# Nanobody mutants against a Listeria booriae DUF1433 protein

The target was a DUF1433 domain-containing protein from Listeria booriae.

Target sequence: MHNKNVEEEAYWDKQKERITLFLKYNYEGVDKITFEDTYKLPTGTVGIDGYVNDDKELDFSADIDSGMNFEAGGSTSAKLADMSKKEYRVKKKTVSDILKENNSINN

Starting nanobody, numbered sequentially along the chain: QVQLQESGGGLVQPGGSLRLSCSASGSLISLLLAGWYRQALGKQRELVANIVDDKNKLYIDSVKGRFTISRDNAKNMVYLQMNSLKPEDTAVYFCNADVLLSTKKTEVFVYWGQGTQVTVSS

The two are predicted to dock like this:
Amino acid sequence: MHNKNVEEEAYWDKQKERITLFLKYNYEGVDKITFEDTYKLPTGTVGIDGYVNDDKELDFSADIDSGMNFEAGGSTSAKLADMSKKEYRVKKKTVSDILKENNSINN
Amino acid sequence: QVQLQESGGGLVQPGGSLRLSCSASGSLISLLLAGWYRQALGKQRELVANIVDDKNKLYIDSVKGRFTISRDNAKNMVYLQMNSLKPEDTAVYFCNADVLLSTKKTEVFVYWGQGTQVTVSS
């Protein structure tokens, strides 16, 4: 059975998969993601920092509400925001939306 | 460097079946997340299914019950069994893999295959 470290590692592996899906769906040209430090806020929010395509100016913070899985929370640098797909510049698809809806304009 | 190669597309009648295969090549590969996407003519590429392992598979609603994703980690293969095919399933199907090249799991490389055409017409 899993020990405590294996369960925590599995949690972050799952969130990294979800963050990866979010980034490649909402942004153009995401070929590589580098994850950095995790963090925990006093409110119970957890998250992870990172950057895209070996460019630390294409950085993001992915925030996850306590007890939840990553959806779309957090922030991106202005440079990464400029890589938003035209369709998603105003409103990003959440991970749950991506998994429930096709990528067509009829959304 | 990882390369993805799809096969198994073709022309099929409505109600028919196809099995798509995706071969991932490269040394010391750990496929973190694999999946199939499709792009119909004039449409944006959409997710079809993702897989982590045999117990963690996700499908979009329009293919649930008809499509089955699977993977063989020993062979670095990902499969999509497509049953009860409909004209609206007509698209180019792309294999996708999010790949770790290091044991630290700090870097994820996003790879796409070249695509294989699936055409469902009477």

All structures and affinity changes described here are predictions, with no experimental measurement behind them.

Mutant 1. The starting nanobody, the first baseline, received p.Thr106Asn + p.Phe109Ile in CDR3. Thr106 had formed a backbone-to-backbone hydrogen bond with target Phe35, and Phe109 had rested against target Lys32. Predicted affinity was essentially unchanged, and the baseline stood. Both contacts survived, and Asn106 added a hydrogen bond to the Phe35 backbone. Position 109 apparently did not need an aromatic ring.

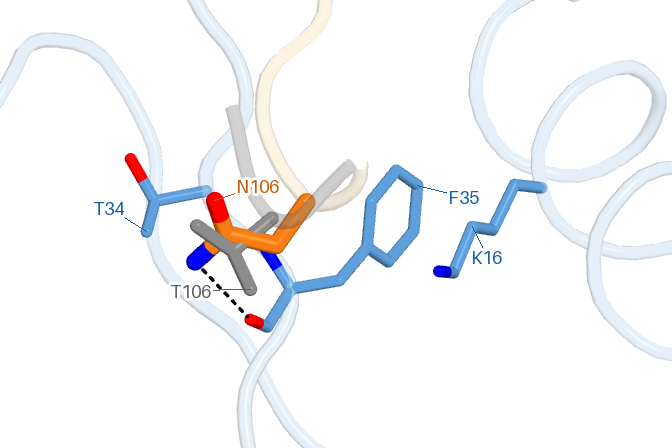
Edit p.Thr106Asn beside target Lys16, Thr34 and Phe35, with the old side chain gray, the new one orange and target residues blue. Only one of the repeated predictions is pictured each time, with dashes for its possible hydrogen bonds; only those that persist from model to model count as bonds in the text.

Mutant 2. Next came p.Val52Gly + p.Phe109Tyr. Val52, in CDR2, had only grazed target Glu17, while Phe109 lay against target Lys32. Predicted affinity held level, so neither edit was kept. Tyr109 added a hydrogen bond to Lys32, but binder Asp53 now sat near the similarly charged Glu17. These effects may have been small or may have cancelled.

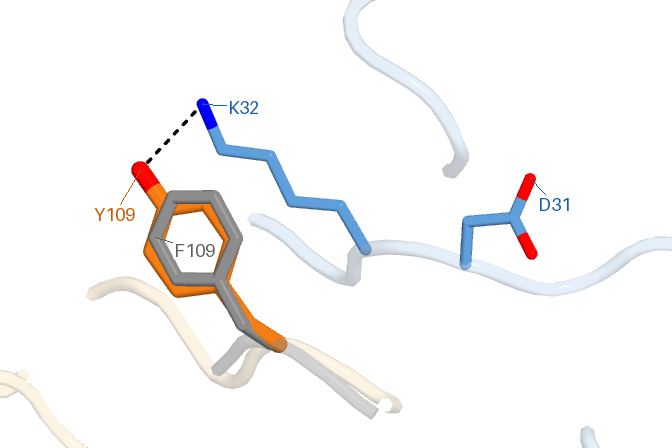
Edit p.Phe109Tyr with target Asp31 and Lys32.

Mutant 3. This mutant combined p.Val52Leu + p.Asn56Arg + p.Val110Ser. Val52 had brushed target Glu17, Asn56 had no lasting contact, and Val110 had lain against target Asp31, bonded backbone to backbone. Predicted affinity rose sharply, making this the baseline. In a shifted pose, Leu52 packed against target Glu17 and Leu99, while Ser110 kept the Asp31 contacts and hydrogen-bonded to target Lys24. Binder Leu33 and Asp53 gained backbone hydrogen bonds to Glu17. Better packing and polar pairing probably outweighed placing Arg56 near target Arg18, although no edit was isolated.

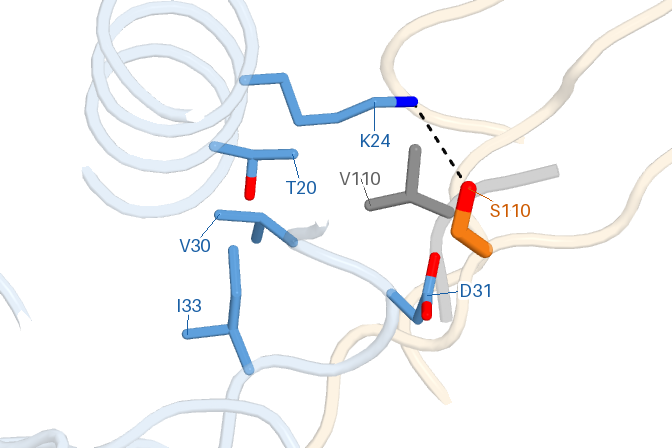
Edit p.Val110Ser with target Thr20, Lys24, Val30, Asp31 and Ile33.

Mutant 4. The edits p.Phe109Gln + p.Ser110Lys replaced the residue lying on target Lys32 and the one bonded to target Lys24 and Asp31. Predicted affinity fell steeply, and both were dropped. No reliable binding arrangement emerged, so contacts could not explain the loss. Plausibly, Lys110 brought positive charge too near Lys24, or glutamine packed less well on Lys32.

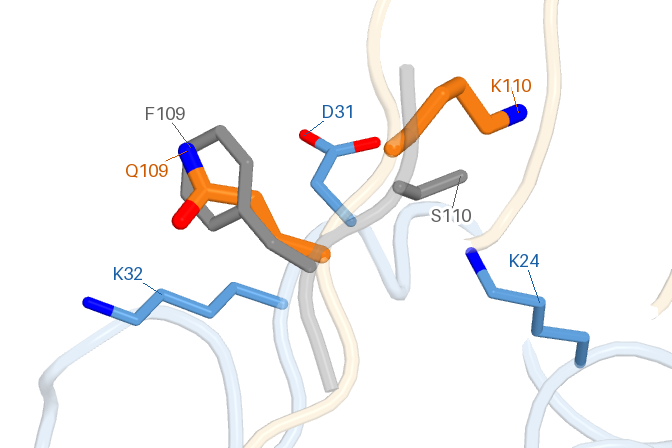
Edits p.Ser110Lys and p.Phe109Gln with target Lys24, Asp31 and Lys32.

Mutant 5. In p.Leu33Arg + p.Leu100Ile, the first edit replaced a CDR1 leucine that touched target Leu21 and made a backbone hydrogen bond to target Glu17. Leu100 had packed against target Asp13 and Lys16. A large fall in predicted affinity left the baseline in place. The complex could not be modelled with confidence, though a charged arginine would be expected to suit the nonpolar Leu21 poorly.

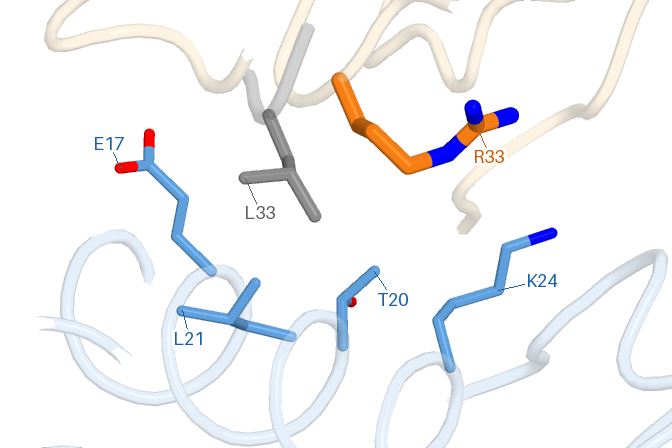
Edit p.Leu33Arg with target Glu17, Thr20, Leu21 and Lys24.

Mutant 6. The edits were p.Leu32Val + p.Leu33Thr + p.Arg56Asn. Leu32 had rested on target Glu17, Leu33 had contacted Glu17 and target Leu21, and Arg56 had been near target Arg18. Predicted affinity again fell far, and the mutant was discarded. No dependable pose was found. Since Asn56 merely restored the starting residue, the shorter, beta-branched CDR1 side chains seemed the likelier cause.

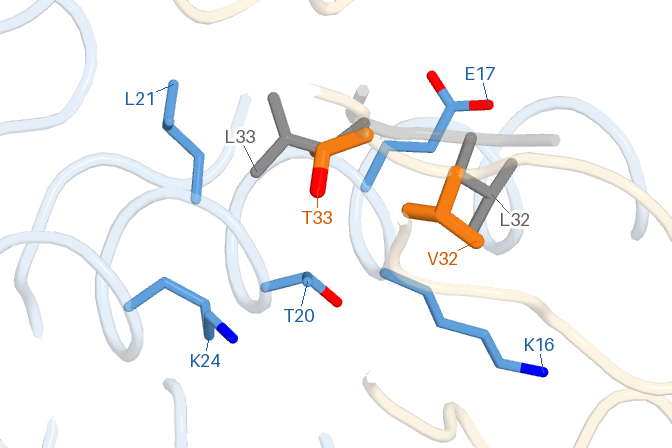
Edits p.Leu33Thr and p.Leu32Val with target Lys16, Glu17, Thr20, Leu21 and Lys24.

Mutant 7. This mutant carried p.Lys57Thr + p.Asp98Trp + p.Lys105Tyr. Lys57 had no stable partner, Asp98 had touched target Thr20 and formed a salt bridge with target Lys24, and Lys105 had contacted target Asp13 and Lys16. The baseline remained, as predicted affinity fell markedly. Trp98 reached target Val30 through Ile33, but the salt bridges to Lys24 and Asp13 disappeared, and binder Glu107 approached target Asp54. The bulky ring may have disturbed the fit despite touching more surface.

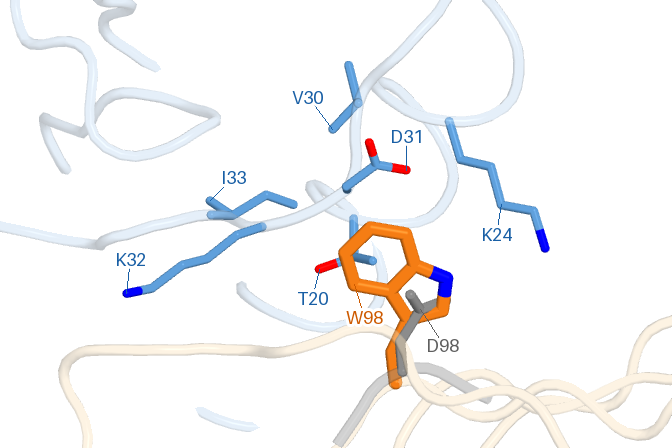
Edit p.Asp98Trp with target Thr20, Lys24, Val30, Asp31, Lys32 and Ile33.

Mutant 8. The pair p.Leu33Phe + p.Phe109Tyr altered the contacts with target Glu17 and Leu21, and with target Lys32, respectively. Predicted affinity fell heavily, and neither was retained. Phe33 packed on target Thr20 and Leu21, but binder residues 33 and 53 lost their backbone bonds to Glu17, and binder Asn96 lost its bond to target Lys24. Tyr109 bonded to Lys32 as in mutant 2, which made an oversized Phe33 the more probable cause.

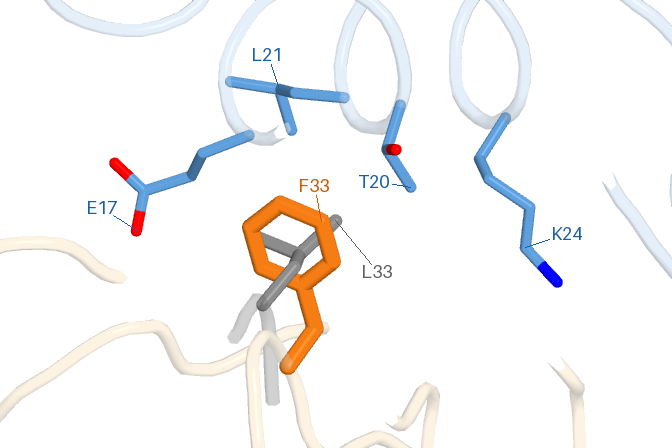
Edit p.Leu33Phe with target Glu17, Thr20, Leu21 and Lys24.

Mutant 9. Here the edits were p.Leu32Asp + p.Asp53Glu + p.Leu100Ser. Leu32 and Asp53 had both contacted target Glu17, and Leu100 had covered target Asp13 and Lys16. Predicted affinity fell far below the baseline, which was kept. Glu53 preserved the backbone bond, but Asp32 scarcely reached Glu17 and Ser100 had no steady partner. Lost leucine packing and extra negative charge near Glu17 probably both mattered.

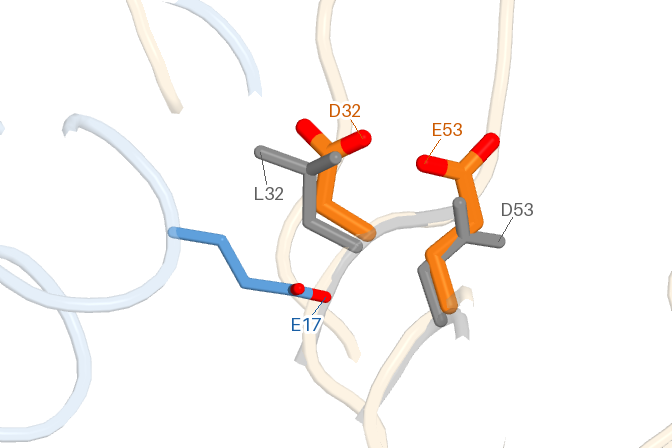
Edits p.Asp53Glu and p.Leu32Asp with target Glu17.

Mutant 10. The baseline received p.Asp53Thr + p.Thr106Asn, at residues that made backbone hydrogen bonds to target Glu17 and Phe35, respectively. Predicted affinity rose, and both edits were carried forward. Thr53 kept its backbone bond, added another hydrogen bond to Glu17 and packed against it, while Asn106 simply preserved the Phe35 bond. Replacing a carboxylate with a hydroxyl beside a glutamate was the likelier benefit, though it was not tested alone.

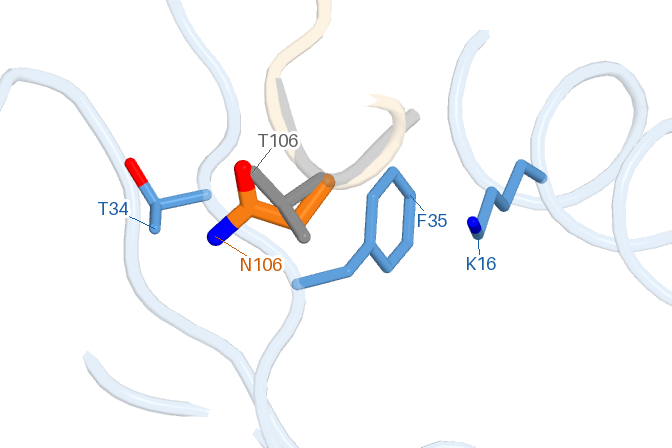
Edit p.Thr106Asn with target Lys16, Thr34 and Phe35.

Mutant 11. The edits p.Leu32Gln + p.Leu58Ala replaced a leucine lying on target Glu17 and a CDR2 leucine packed against target Tyr25, Ile98 and Asn102. Predicted affinity fell sharply, so the baseline stayed. Gln32 only skimmed target Asp13 and Glu17, and Ala58 retained just Tyr25. Binder Leu33, Leu47 and Asn50 gained packing, but apparently too little to replace the leucines.

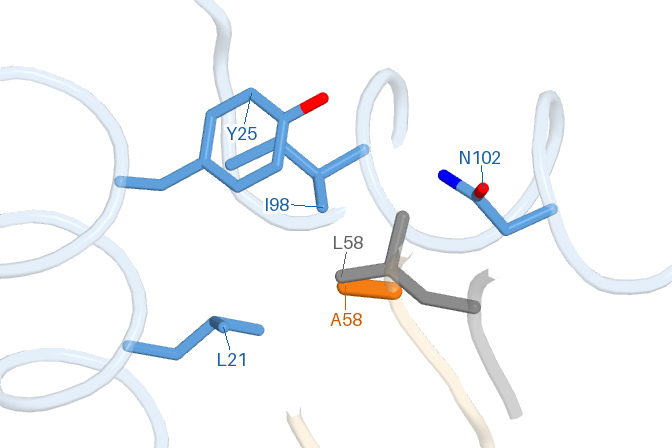
Edit p.Leu58Ala with target Leu21, Tyr25, Ile98 and Asn102.

Mutant 12. This mutant paired p.Lys105Gly + p.Phe109Ile. Lys105 had formed a salt bridge with target Asp13 and a backbone bond to target Lys16, and Phe109 had lain on target Lys32. A rise in predicted affinity made this the baseline. Gly105 had no persistent contact, Ile109 stayed on Lys32, and binder Leu58 gained target Leu21. The contacts did not readily explain the gain, although glycine may have relaxed the CDR3 loop.

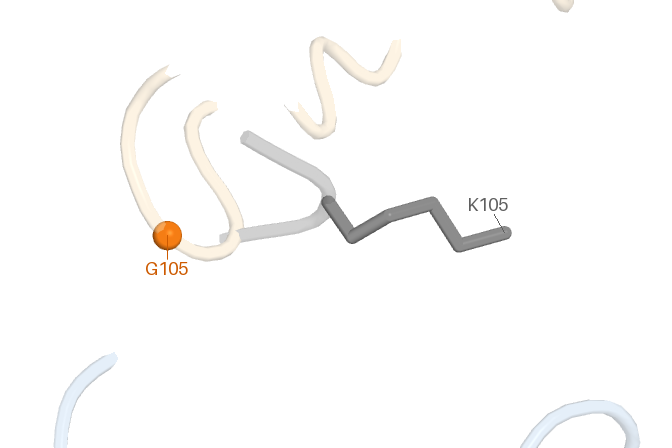
Edit p.Lys105Gly, with the previous binder overlaid on the mutant's pose and no target residue near enough to draw.

Mutant 13. The pair p.Leu32Gln + p.Leu58Ala was applied to this baseline, where Leu32 touched target Glu17 and Leu58 touched target Leu21 and Asn102. Once more predicted affinity fell steeply, and the pair was rejected. Both new side chains made only glancing contact, and binder Asp98 lost its packing on target Thr20 and Lys24, suggesting that the leucines helped seat the wider interface.

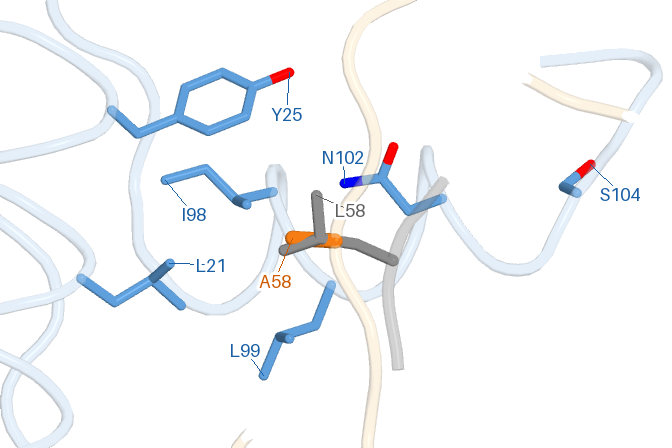
Edit p.Leu58Ala with target Leu21, Tyr25, Ile98, Leu99, Asn102 and Ser104.

Mutant 14. The set p.Leu32Gln + p.Leu58Ala + p.Asp98Asn changed the same leucines and the aspartate salt-bridged to target Lys24. Predicted affinity fell, though less than in mutant 13, and the baseline stood. Asn98 lost the salt bridge but stayed packed on target Thr20 and Lys24, while Gln32 lay on target Glu17 and bonded to the backbone of target Asp13. As the only difference from mutant 13, Asn98 appeared to soften the loss, so fit may matter more than charge here.

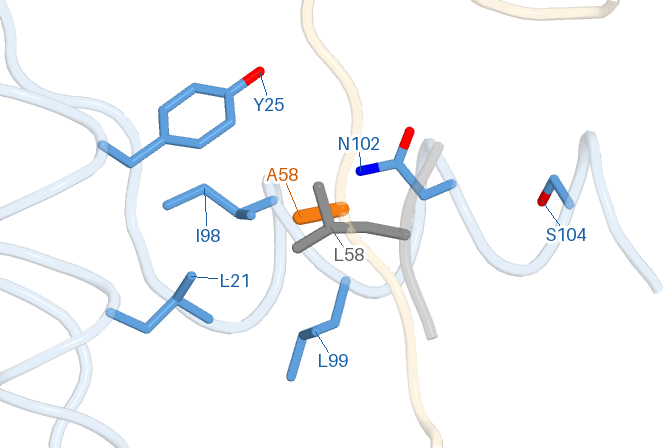
Edit p.Leu58Ala with target Leu21, Tyr25, Ile98, Leu99, Asn102 and Ser104.

Mutant 15. In p.Leu32Gln + p.Leu58Ala + p.Leu101Thr, the leucines contacting target Glu17, Leu21 and Asn102 were changed along with Leu101, which had no stable contact. The fall in predicted affinity was large, and nothing was kept. Thr101 likewise found no partner, Gln32 made only faint contact, and Ala58 packed only on target Tyr25. Losing Leu32 and Leu58 was again the probable cause.

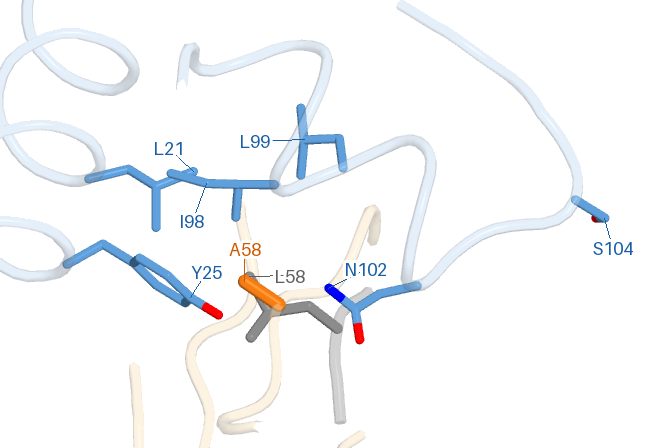
Edit p.Leu58Ala with target Leu21, Tyr25, Ile98, Leu99, Asn102 and Ser104.

Mutant 16. The edits were p.Leu32Gln + p.Lys57Ala. Leu32 had rested on target Glu17, while Lys57 had by now come to lie along target Ser104 and Asn107, hydrogen-bonding to the Asn107 backbone. Predicted affinity fell, leaving the baseline unchanged. Gln32 barely met Glu17, and Ala57 only brushed target Asn102. Binder Asp98 lost its packing even with Leu58 present, which pointed to Gln32 for that effect, though either edit could have lowered predicted affinity.

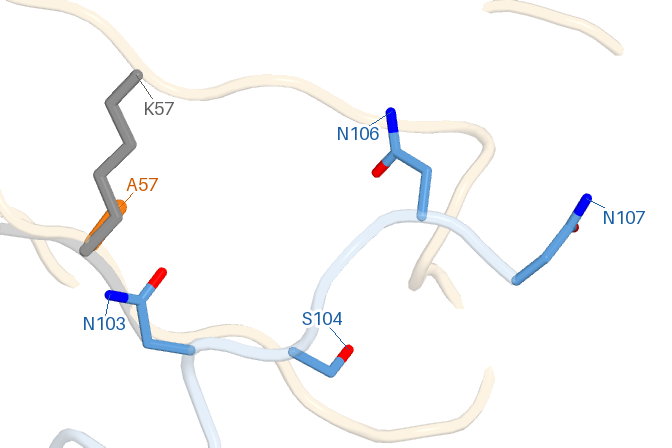
Edit p.Lys57Ala with target Asn103, Ser104, Asn106 and Asn107.

The best design was mutant 12, carrying p.Val52Leu + p.Asp53Thr + p.Asn56Arg + p.Lys105Gly + p.Thr106Asn + p.Phe109Ile + p.Val110Ser. Its interface was modelled with confidence, and its predicted affinity was far above that of the start.

Final sequence: QVQLQESGGGLVQPGGSLRLSCSASGSLISLLLAGWYRQALGKQRELVANILTDKRKLYIDSVKGRFTISRDNAKNMVYLQMNSLKPEDTAVYFCNADVLLSTKGNEVISYWGQGTQVTVSS

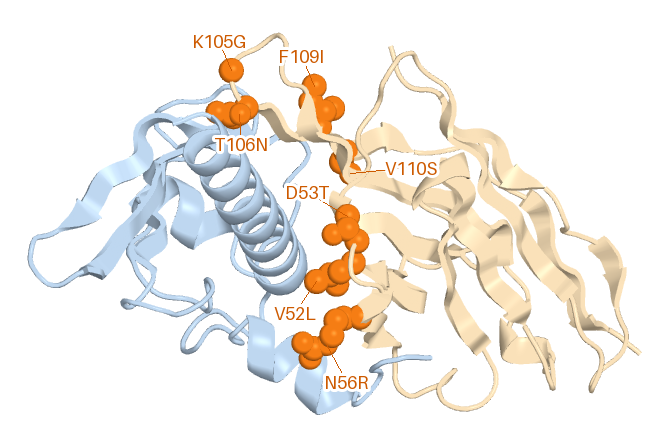
The final complex, with the target pale blue, the binder pale orange and side chains that differ from the start as orange spheres.

Against this target, the predictions favored leucines at binder positions 32, 33, 52 and 58, covering target Glu17, Leu21, Leu99 and Asn102, with a neutral hydrogen-bonding threonine at 53 beside Glu17. They also favored compact polar residues around target Lys24, supplied by binder Asn96, Asp98 and Ser110, and a long lysine at 57 reaching target Asn107.

In CDR3, the favored designs paired the backbone of binder residues 106, 108 and 110 with target Phe35, Ile33 and Asp31. Target Lys32 was met by a salt bridge from Glu107 and a nonpolar side chain at 109, while the salt bridge from position 105 was dispensable.

The predictions disfavored mutants that shortened or polarized the leucines at 32, 33 and 58, put bulky rings at 33 or 98, or added like charge near target Glu17 or Lys24. Because edits were always made in combination, these preferences remain inferences.